The target is the molybdopterin synthase sulfur carrier subunit.

Target sequence: MHVVVKLFAQYREGRFKVEERNYAIGTTAQMVIDLLELESVSPLGVLMVNNKHVEPSYCLQEGDVIALFPKVGGG

Starting minibinder sequence: NSSSSSSEEARKLLEKIIDKIEDLPELLQILIDEVEDAVKNGASPAEMRKLTRNIRYTIGNMKDYLKVIKKEFKEFLRLLAKQ

This is the structural model for those sequences.
Amino acid sequence: MHVVVKLFAQYREGRFKVEERNYAIGTTAQMVIDLLELESVSPLGVLMVNNKHVEPSYCLQEGDVIALFPKVGGG
Amino acid sequence: NSSSSSSEEARKLLEKIIDKIEDLPELLQILIDEVEDAVKNGASPAEMRKLTRNIRYTIGNMKDYLKVIKKEFKEFLRLLAKQ
């Protein structure tokens, strides 16, 4: 199953901006977040698939575009 | 590892700043697309309330993102002043 992954802000550092990834059927948005180890960098801020907000439990579909934006702390 | 390393540091910081600046119009376009889709699909009052909450949350993240950009730009200016 092919999914386009877009990473924003500090999620990009040491990774990529946009990459096509191949995931098993049944992969959820949360599983992608876990596989990329994004929450070790920063908590999730915005999660969208095909330009719509989804819950982390959303099951990804062939050709989905997932956009992952970290929660940017006040500092 | 010469005196040119602060110029390289400044360039890398500027590239990060530009990347972050470009993220904001992209997020805004995503929000616009989500609103257009909700209108096209005749979203219910409950769906519109959820959409409004999600938009407010996303805008809050964008504001925090702008604060980071401002801090980084001030640091970039500081690095330039050392030239």

All structures and binding effects described here are computed rather than measured, so however plausible, they remain predictions.

The first candidate carries D19Y, and predicted affinity decreases relative to the starting design, which serves as the reference. In the binder's first helix, Asp19 forms a salt bridge with the target's Lys17. Tyrosine replaces that negative charge with a bulky, neutral ring. Losing the charge pair may be the cost, but the candidate cannot be placed reliably on the target, so its new contacts are unknown.

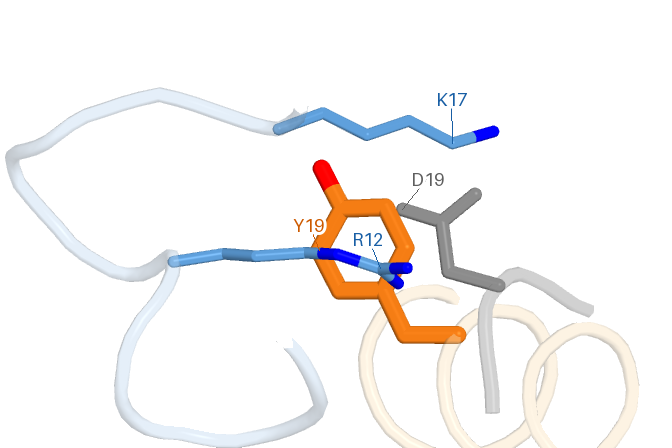
D19Y is shown near the target's Arg12 and Lys17, with the old side chain in gray, the new one in orange and target residues in blue. These views use one predicted model apiece and draw its polar contacts as dashes; the text counts only contacts that most of the models share.

With Y65M, in the second helix, predicted affinity stays about the same and the reference is kept. The binder's Tyr65 rests against the target's Ala9, Phe69 and Val72, whereas methionine reaches only Val72. Meanwhile, binder Asn61 gains a hydrogen bond to the backbone of target Pro70, which may offset the reduced packing.

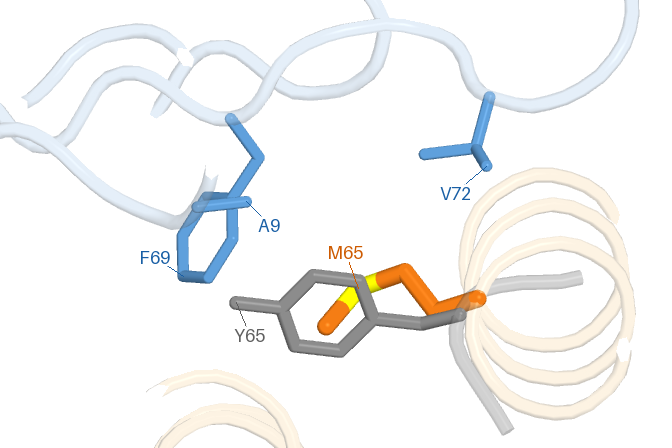
Y65M is shown with the target's Ala9, Phe69 and Val72.

D33T comes out level with the reference in the prediction and is not adopted. Asp33, in the binder's first helix, hydrogen-bonds to the target's Asn51, and threonine packs against that residue instead. Elsewhere, binder Asn61 gains a hydrogen bond to the backbone of target Pro70, while binder Asp37 loses its salt bridge to target Lys52. An acid at position 33 appears dispensable.

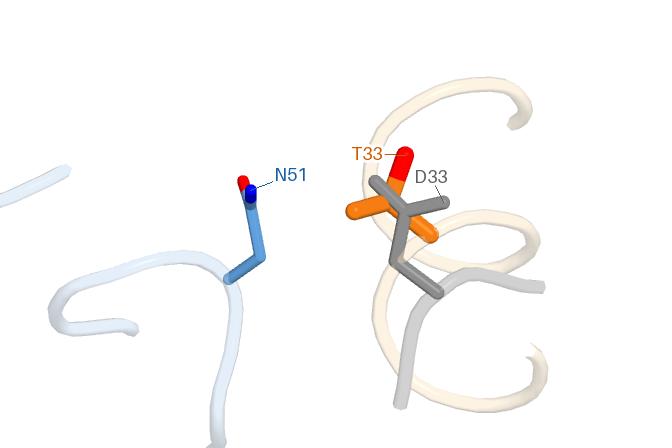
D33T is shown beside the target's Asn51.

The pair E34R+Y57D is predicted to destabilize the complex. In the reference, the binder's Glu34 lies against target Lys52 and His53, hydrogen-bonding to both the backbone and the side chain of the histidine. On the second helix, binder Tyr57 covers target Gly45 and bonds to its backbone. One mutation reverses a charge and the other swaps a ring for a short acid. Either could be harmful, and no dependable model of the complex emerges to show how.

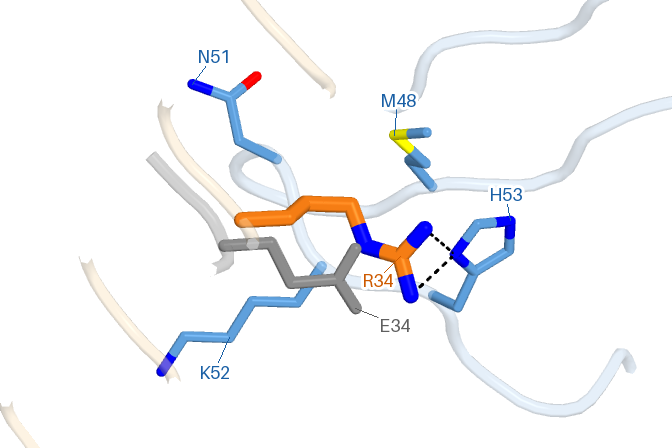
E34R is shown among the target's Met48, Asn51, Lys52 and His53.

D19S+D37E comes out behind in the prediction. Both of these first-helix aspartates pair with target lysines, Asp19 with Lys17 and Asp37 with Lys52. Serine removes the charge at one site, while glutamate keeps it at the other on a longer arm. The binding geometry becomes uncertain, and the loss cannot be assigned to either mutation alone.

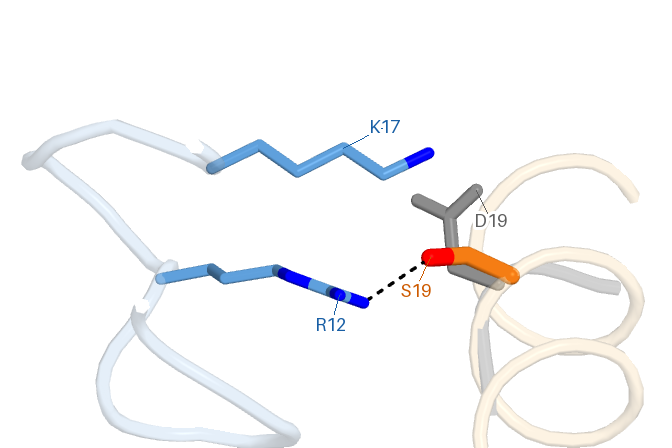
D19S is shown near the target's Arg12 and Lys17.

Y65F leaves predicted affinity essentially unchanged, so the reference stands. Phenylalanine lacks the tyrosine hydroxyl but preserves the ring's contacts with target Ala9, Phe69 and Val72. Nearby, binder Tyr57 loses its hydrogen bond to target Gly45, and binder Asn61 and Val68 part from target Val46 and Val72, respectively. The contacts do not explain why these losses cost so little.

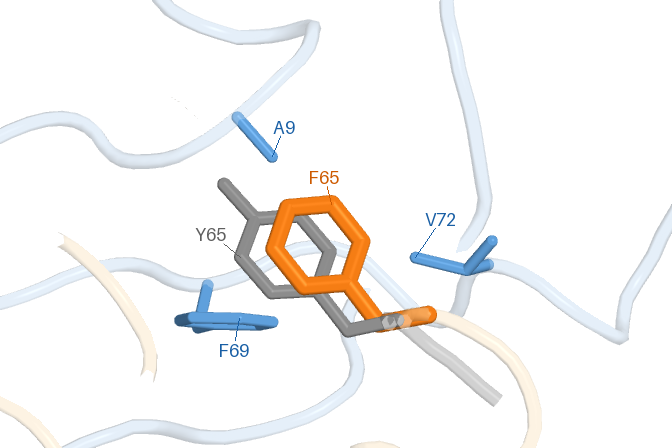
Y65F is shown against the target's Ala9, Phe69 and Val72.

For L27M, the modelled interface neither improves nor deteriorates, and leucine is retained. Leu27, in the binder's first helix, touches the target's Phe69, and methionine does the same. Both side chains are nonpolar and similar in volume, so they probably cover the aromatic ring about equally well.

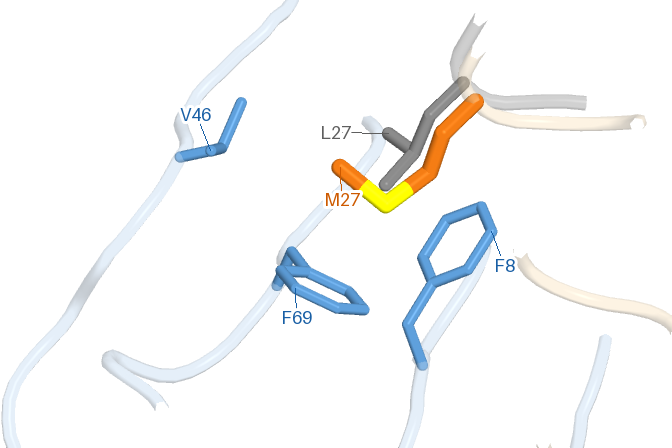
L27M is shown with the target's Phe8, Val46 and Phe69.

Combining E34K+N61H decreases predicted affinity. Lysine cannot accept hydrogen bonds as the binder's Glu34 can at target His53, and it would bring a positive charge close to target Lys52. In the second helix, histidine puts a larger ring where binder Asn61 meets target Val46. Both are possible liabilities, although the candidate's placement is too uncertain to confirm either.

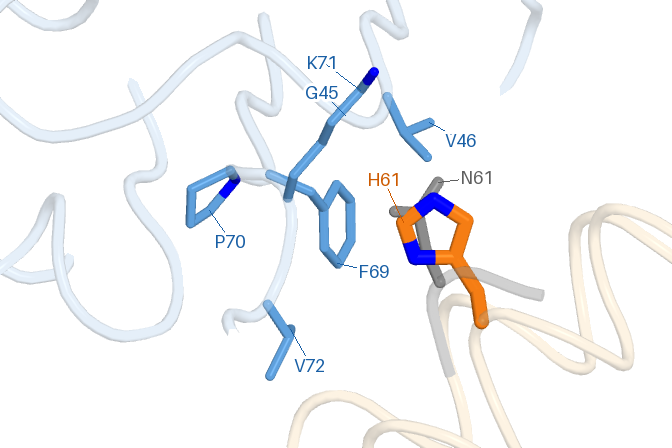
N61H is shown with target residues including Val46, Phe69, Pro70 and Val72.

The modelled interface deteriorates with I30M+E34K. The binder's Ile30 sits against target Met48 and Asn51, one helical turn from binder Glu34 and its hydrogen bonds to target His53. No trustworthy arrangement is found for the mutant. Every candidate so far with a positive residue at position 34 has fallen behind, which casts suspicion on the charge reversal, though each also carries another mutation.

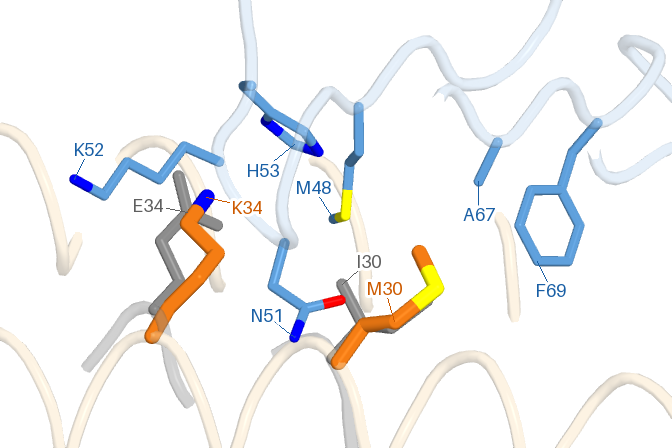
I30M and E34K are shown with the target's Met48, Asn51, Lys52, His53, Ala67 and Phe69.

D19K+N54G is predicted to destabilize the complex. Lysine at binder position 19 could turn the attraction to target Lys17 into repulsion. Glycine removes the side chain with which binder Asn54 touches target His53, and its flexibility tends to weaken helices. These explanations rest on general chemistry, since the prediction does not settle on a bound structure.

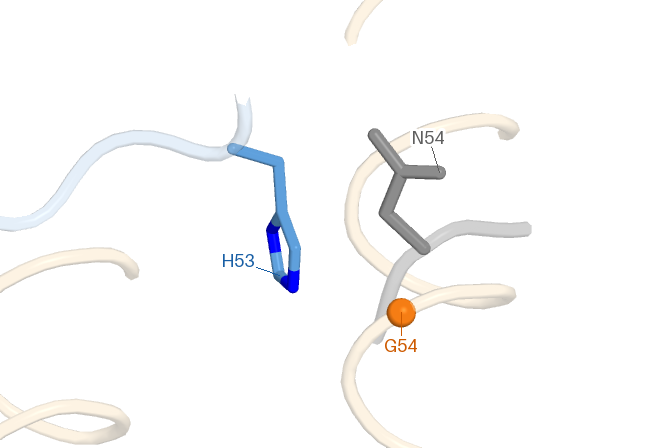
N54G is shown beside the target's His53.

With N61V, predicted affinity increases, and this candidate becomes the reference. Like the asparagine it replaces in the second helix, valine contacts the target's Val46, but it offers a wholly nonpolar surface, plausibly a better match than an amide. Other binder residues adjust as well: Ile30 now reaches target Phe69, while Tyr65 leaves that ring and gains a hydrogen bond to the backbone of target Pro70.

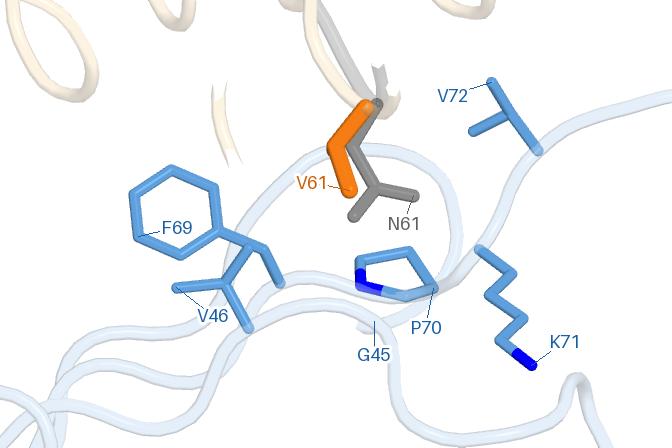
N61V is shown with target residues including Val46, Phe69, Pro70 and Val72.

E26D+D37Y comes out behind the new reference in the prediction. The binder's Glu26 forms a salt bridge with target Lys6 and lies along target Phe8, and the shorter aspartate may struggle to do both. Tyrosine at position 37 gives up the charge that pairs with target Lys52. Without a reliable model of this complex, both explanations stay tentative.

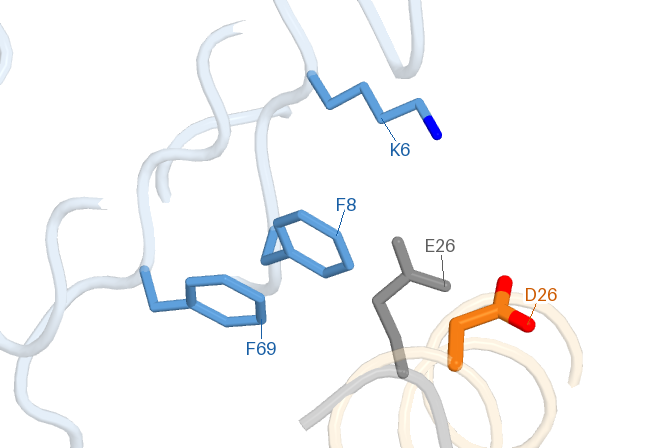
E26D is shown with the target's Lys6, Phe8 and Phe69.

D33K is predicted to stabilize the complex and joins N61V in the reference. Lysine keeps the packing against target Asn51 without the aspartate's hydrogen bond. Along the binder's first helix, Leu31 gains contact with target Met48, and Glu34 with target Met48 and Asn51. In exchange, binder Ile30 leaves target Phe69, and binder Asp37 loses its packing and salt bridge with target Lys52. Closer seating around Met48 may explain the gain, since the lysine forms no salt bridge with the target.

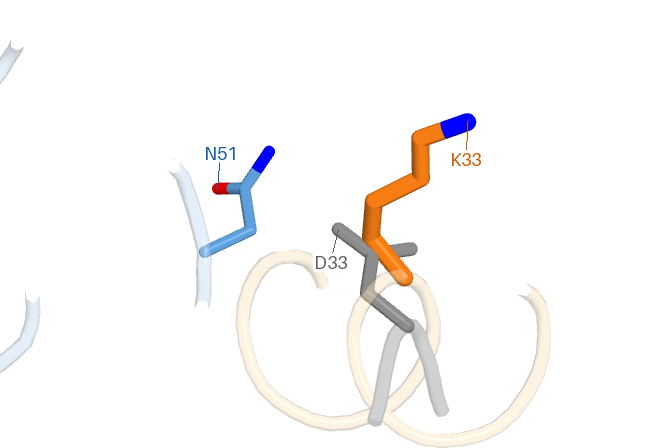
D33K is shown next to the target's Asn51.

Predicted affinity decreases with E34Y. The tyrosine still lies against the target's Met48, Asn51 and Lys52, but the glutamate's packing and hydrogen bonds to target His53 disappear. A new contact between binder Ile30 and target Phe8 does not make up the difference. Because this mutation comes alone, it gives more direct evidence that Glu34 matters, probably through its polar grip on the histidine.

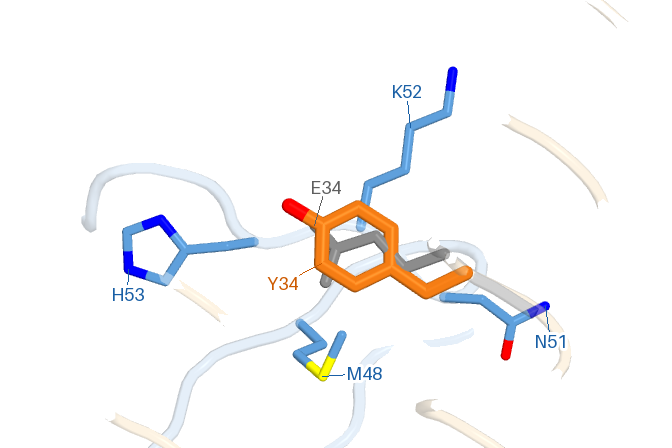
E34Y is shown among the target's Met48, Asn51, Lys52 and His53.

D23K+I30V falls far behind in the prediction. Asp23, in the binder's first helix, touches target Phe8, hydrogen-bonds to the backbone of target Ala9 and forms a salt bridge with target Arg12. Lysine cannot accept that hydrogen bond and would face a like charge. Valine, meanwhile, trims the side chain that meets target Met48 and Asn51. The charge reversal seems the likelier cause, but it is not isolated, and the binder's position is unresolved.

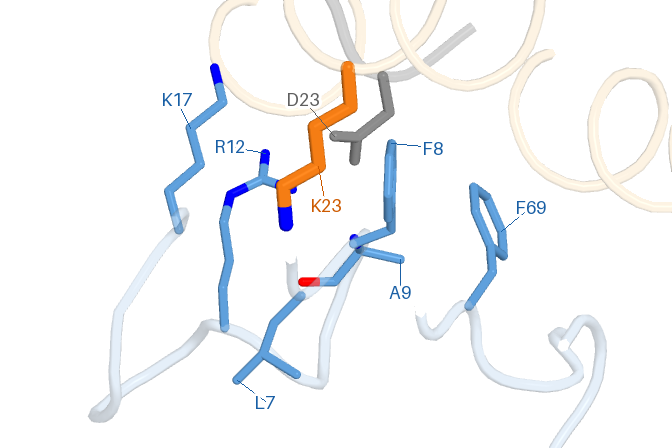
D23K is shown with the candidate laid onto the reference's pose, near target residues including Phe8, Ala9, Arg12 and Lys17.

The modelled interface improves with I30M+N54D, and both mutations enter the reference. Binder Met30 keeps the contacts with target Met48 and Asn51 and extends to target Ala67, although binder Glu34 no longer touches Met48. Binder Asp54 lies against target His53 as asparagine did. Longer nonpolar reach, an acid beside the histidine, or both could be responsible. I30M also appeared in a losing candidate with E34K, so a poor result for a pair need not condemn each member.

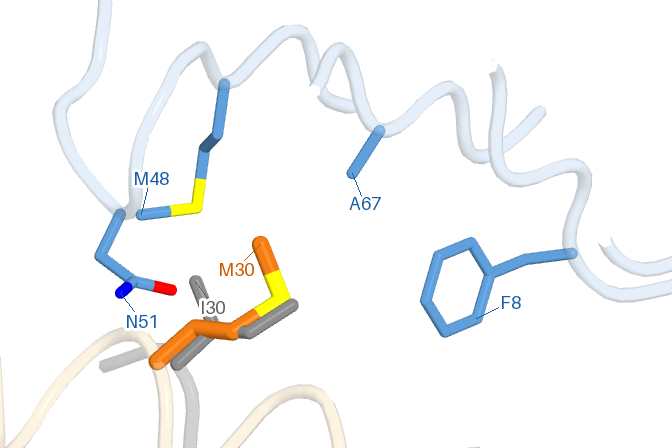
I30M is shown with the target's Phe8, Met48, Asn51 and Ala67.

Applied to this updated reference, E34Y is again predicted to destabilize the complex. This time the ring touches target His53 as well as Met48 and Lys52, yet the hydrogen bonds to the histidine are still lost. Contact with target Asn51 goes too, and binder Leu31 separates from target Met48. Simply touching His53 appears to be no substitute for bonding to it.

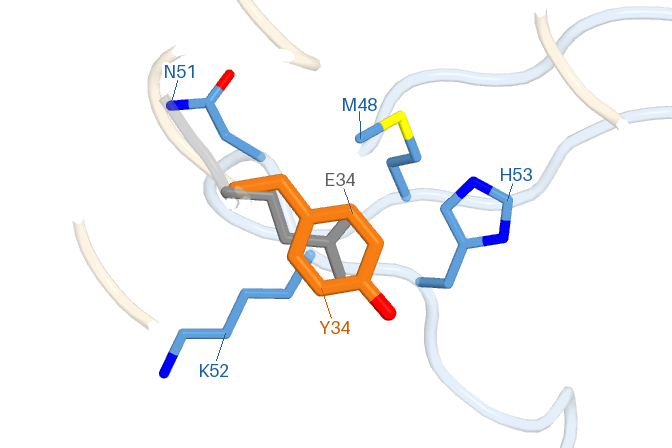
E34Y is shown alongside the target's Met48, Asn51, Lys52 and His53.

With D23I+E34Q, predicted affinity decreases sharply. Binder Ile23 meets target Phe8 and Phe69 but cannot make the aspartate's polar links to target Ala9 and Arg12, and binder Gln34 only grazes target His53. The binder shifts, gaining contacts that include a salt bridge from its Glu22 to target Arg12, while its Met30 and Leu31 lose target Ala67 and Met48, respectively. Removing both acids probably loosens the first helix at widely separated points.

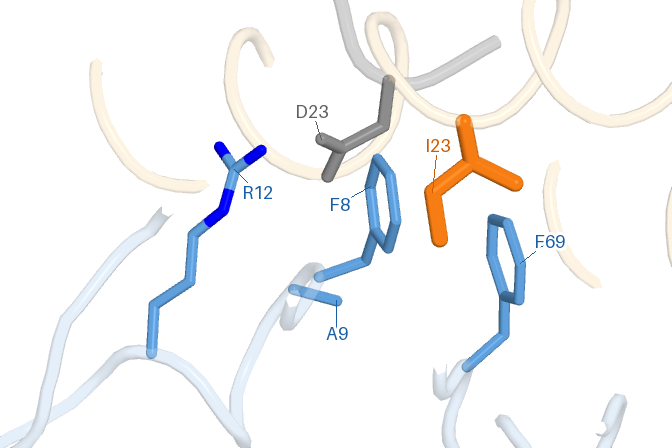
D23I is shown with the target's Phe8, Ala9, Arg12 and Phe69.

D23I+M30W makes the modelled interface deteriorate severely. Nonpolar contact broadens, with binder Ile23 against target Phe8, Ala9 and Phe69, and binder Trp30 adding target Val65 to the methionine's partners. The binder's Tyr65 also gains a hydrogen bond to the backbone of target Pro70. However, the polar links of binder Asp23 vanish, binder Asp19 loses its hydrogen bond and salt bridge to target Arg12, and binder Leu31 leaves target Met48. Added packing apparently cannot replace that network, though the bulk of tryptophan may share the blame.

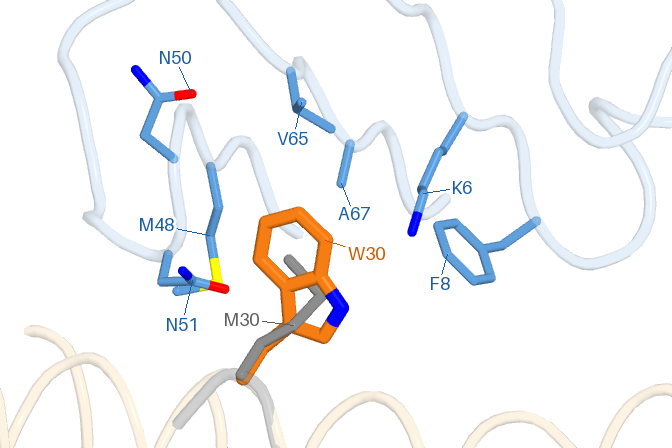
M30W is shown with target residues including Met48, Asn51, Val65 and Ala67.

The best design overall carries I30M+D33K+N54D+N61V. It comes out far ahead of the starting design in the prediction, and its interface is modelled with confidence.

Final sequence: NSSSSSSEEARKLLEKIIDKIEDLPELLQMLIKEVEDAVKNGASPAEMRKLTRDIRYTIGVMKDYLKVIKKEFKEFLRLLAKQ

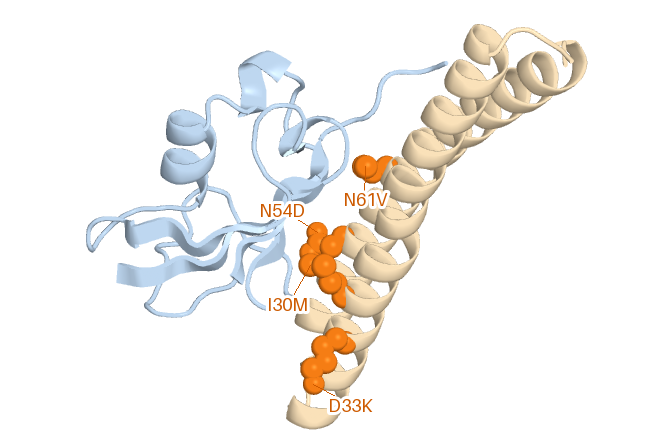
The whole final complex is shown with the target in pale blue, the binder in pale orange and the side chains that differ from the start as orange spheres.

Against this target, the predictions favor a first helix with acidic side chains on either side of a nonpolar center. The binder's Asp23 engages target Arg12 and the Ala9 backbone, while its Glu34 hydrogen-bonds to target His53. The evidence is most direct for Glu34, since Asp23 is only ever replaced alongside another mutation, though always with a large predicted loss. Binder Asp19 and Glu26 add salt bridges to target Arg12 and Lys6 in the final model. In the center, binder Leu27, Met30 and Leu31 cover the target's Phe69, Met48 and Ala67, and position 33 does better with lysine than with aspartate beside target Asn51.

On the second helix, the predictions favor a compact nonpolar valine at position 61, against target Val46 and Phe69. Binder Tyr57 and Thr58 supply hydrogen bonds to the target's Gly45 backbone and His53, respectively, and binder Asp54 fits beside that histidine, though its own contribution is unknown. There is some latitude in the starting design, where position 65 accepts phenylalanine or methionine, just as position 27 on the first helix accepts methionine.

The predictions disfavor tyrosine at binder positions 19 and 34, as well as every combination tried that removes or reverses the negative charge at 19, 23 or 34. Extra nonpolar packing is expected to help most when those acids stay in place.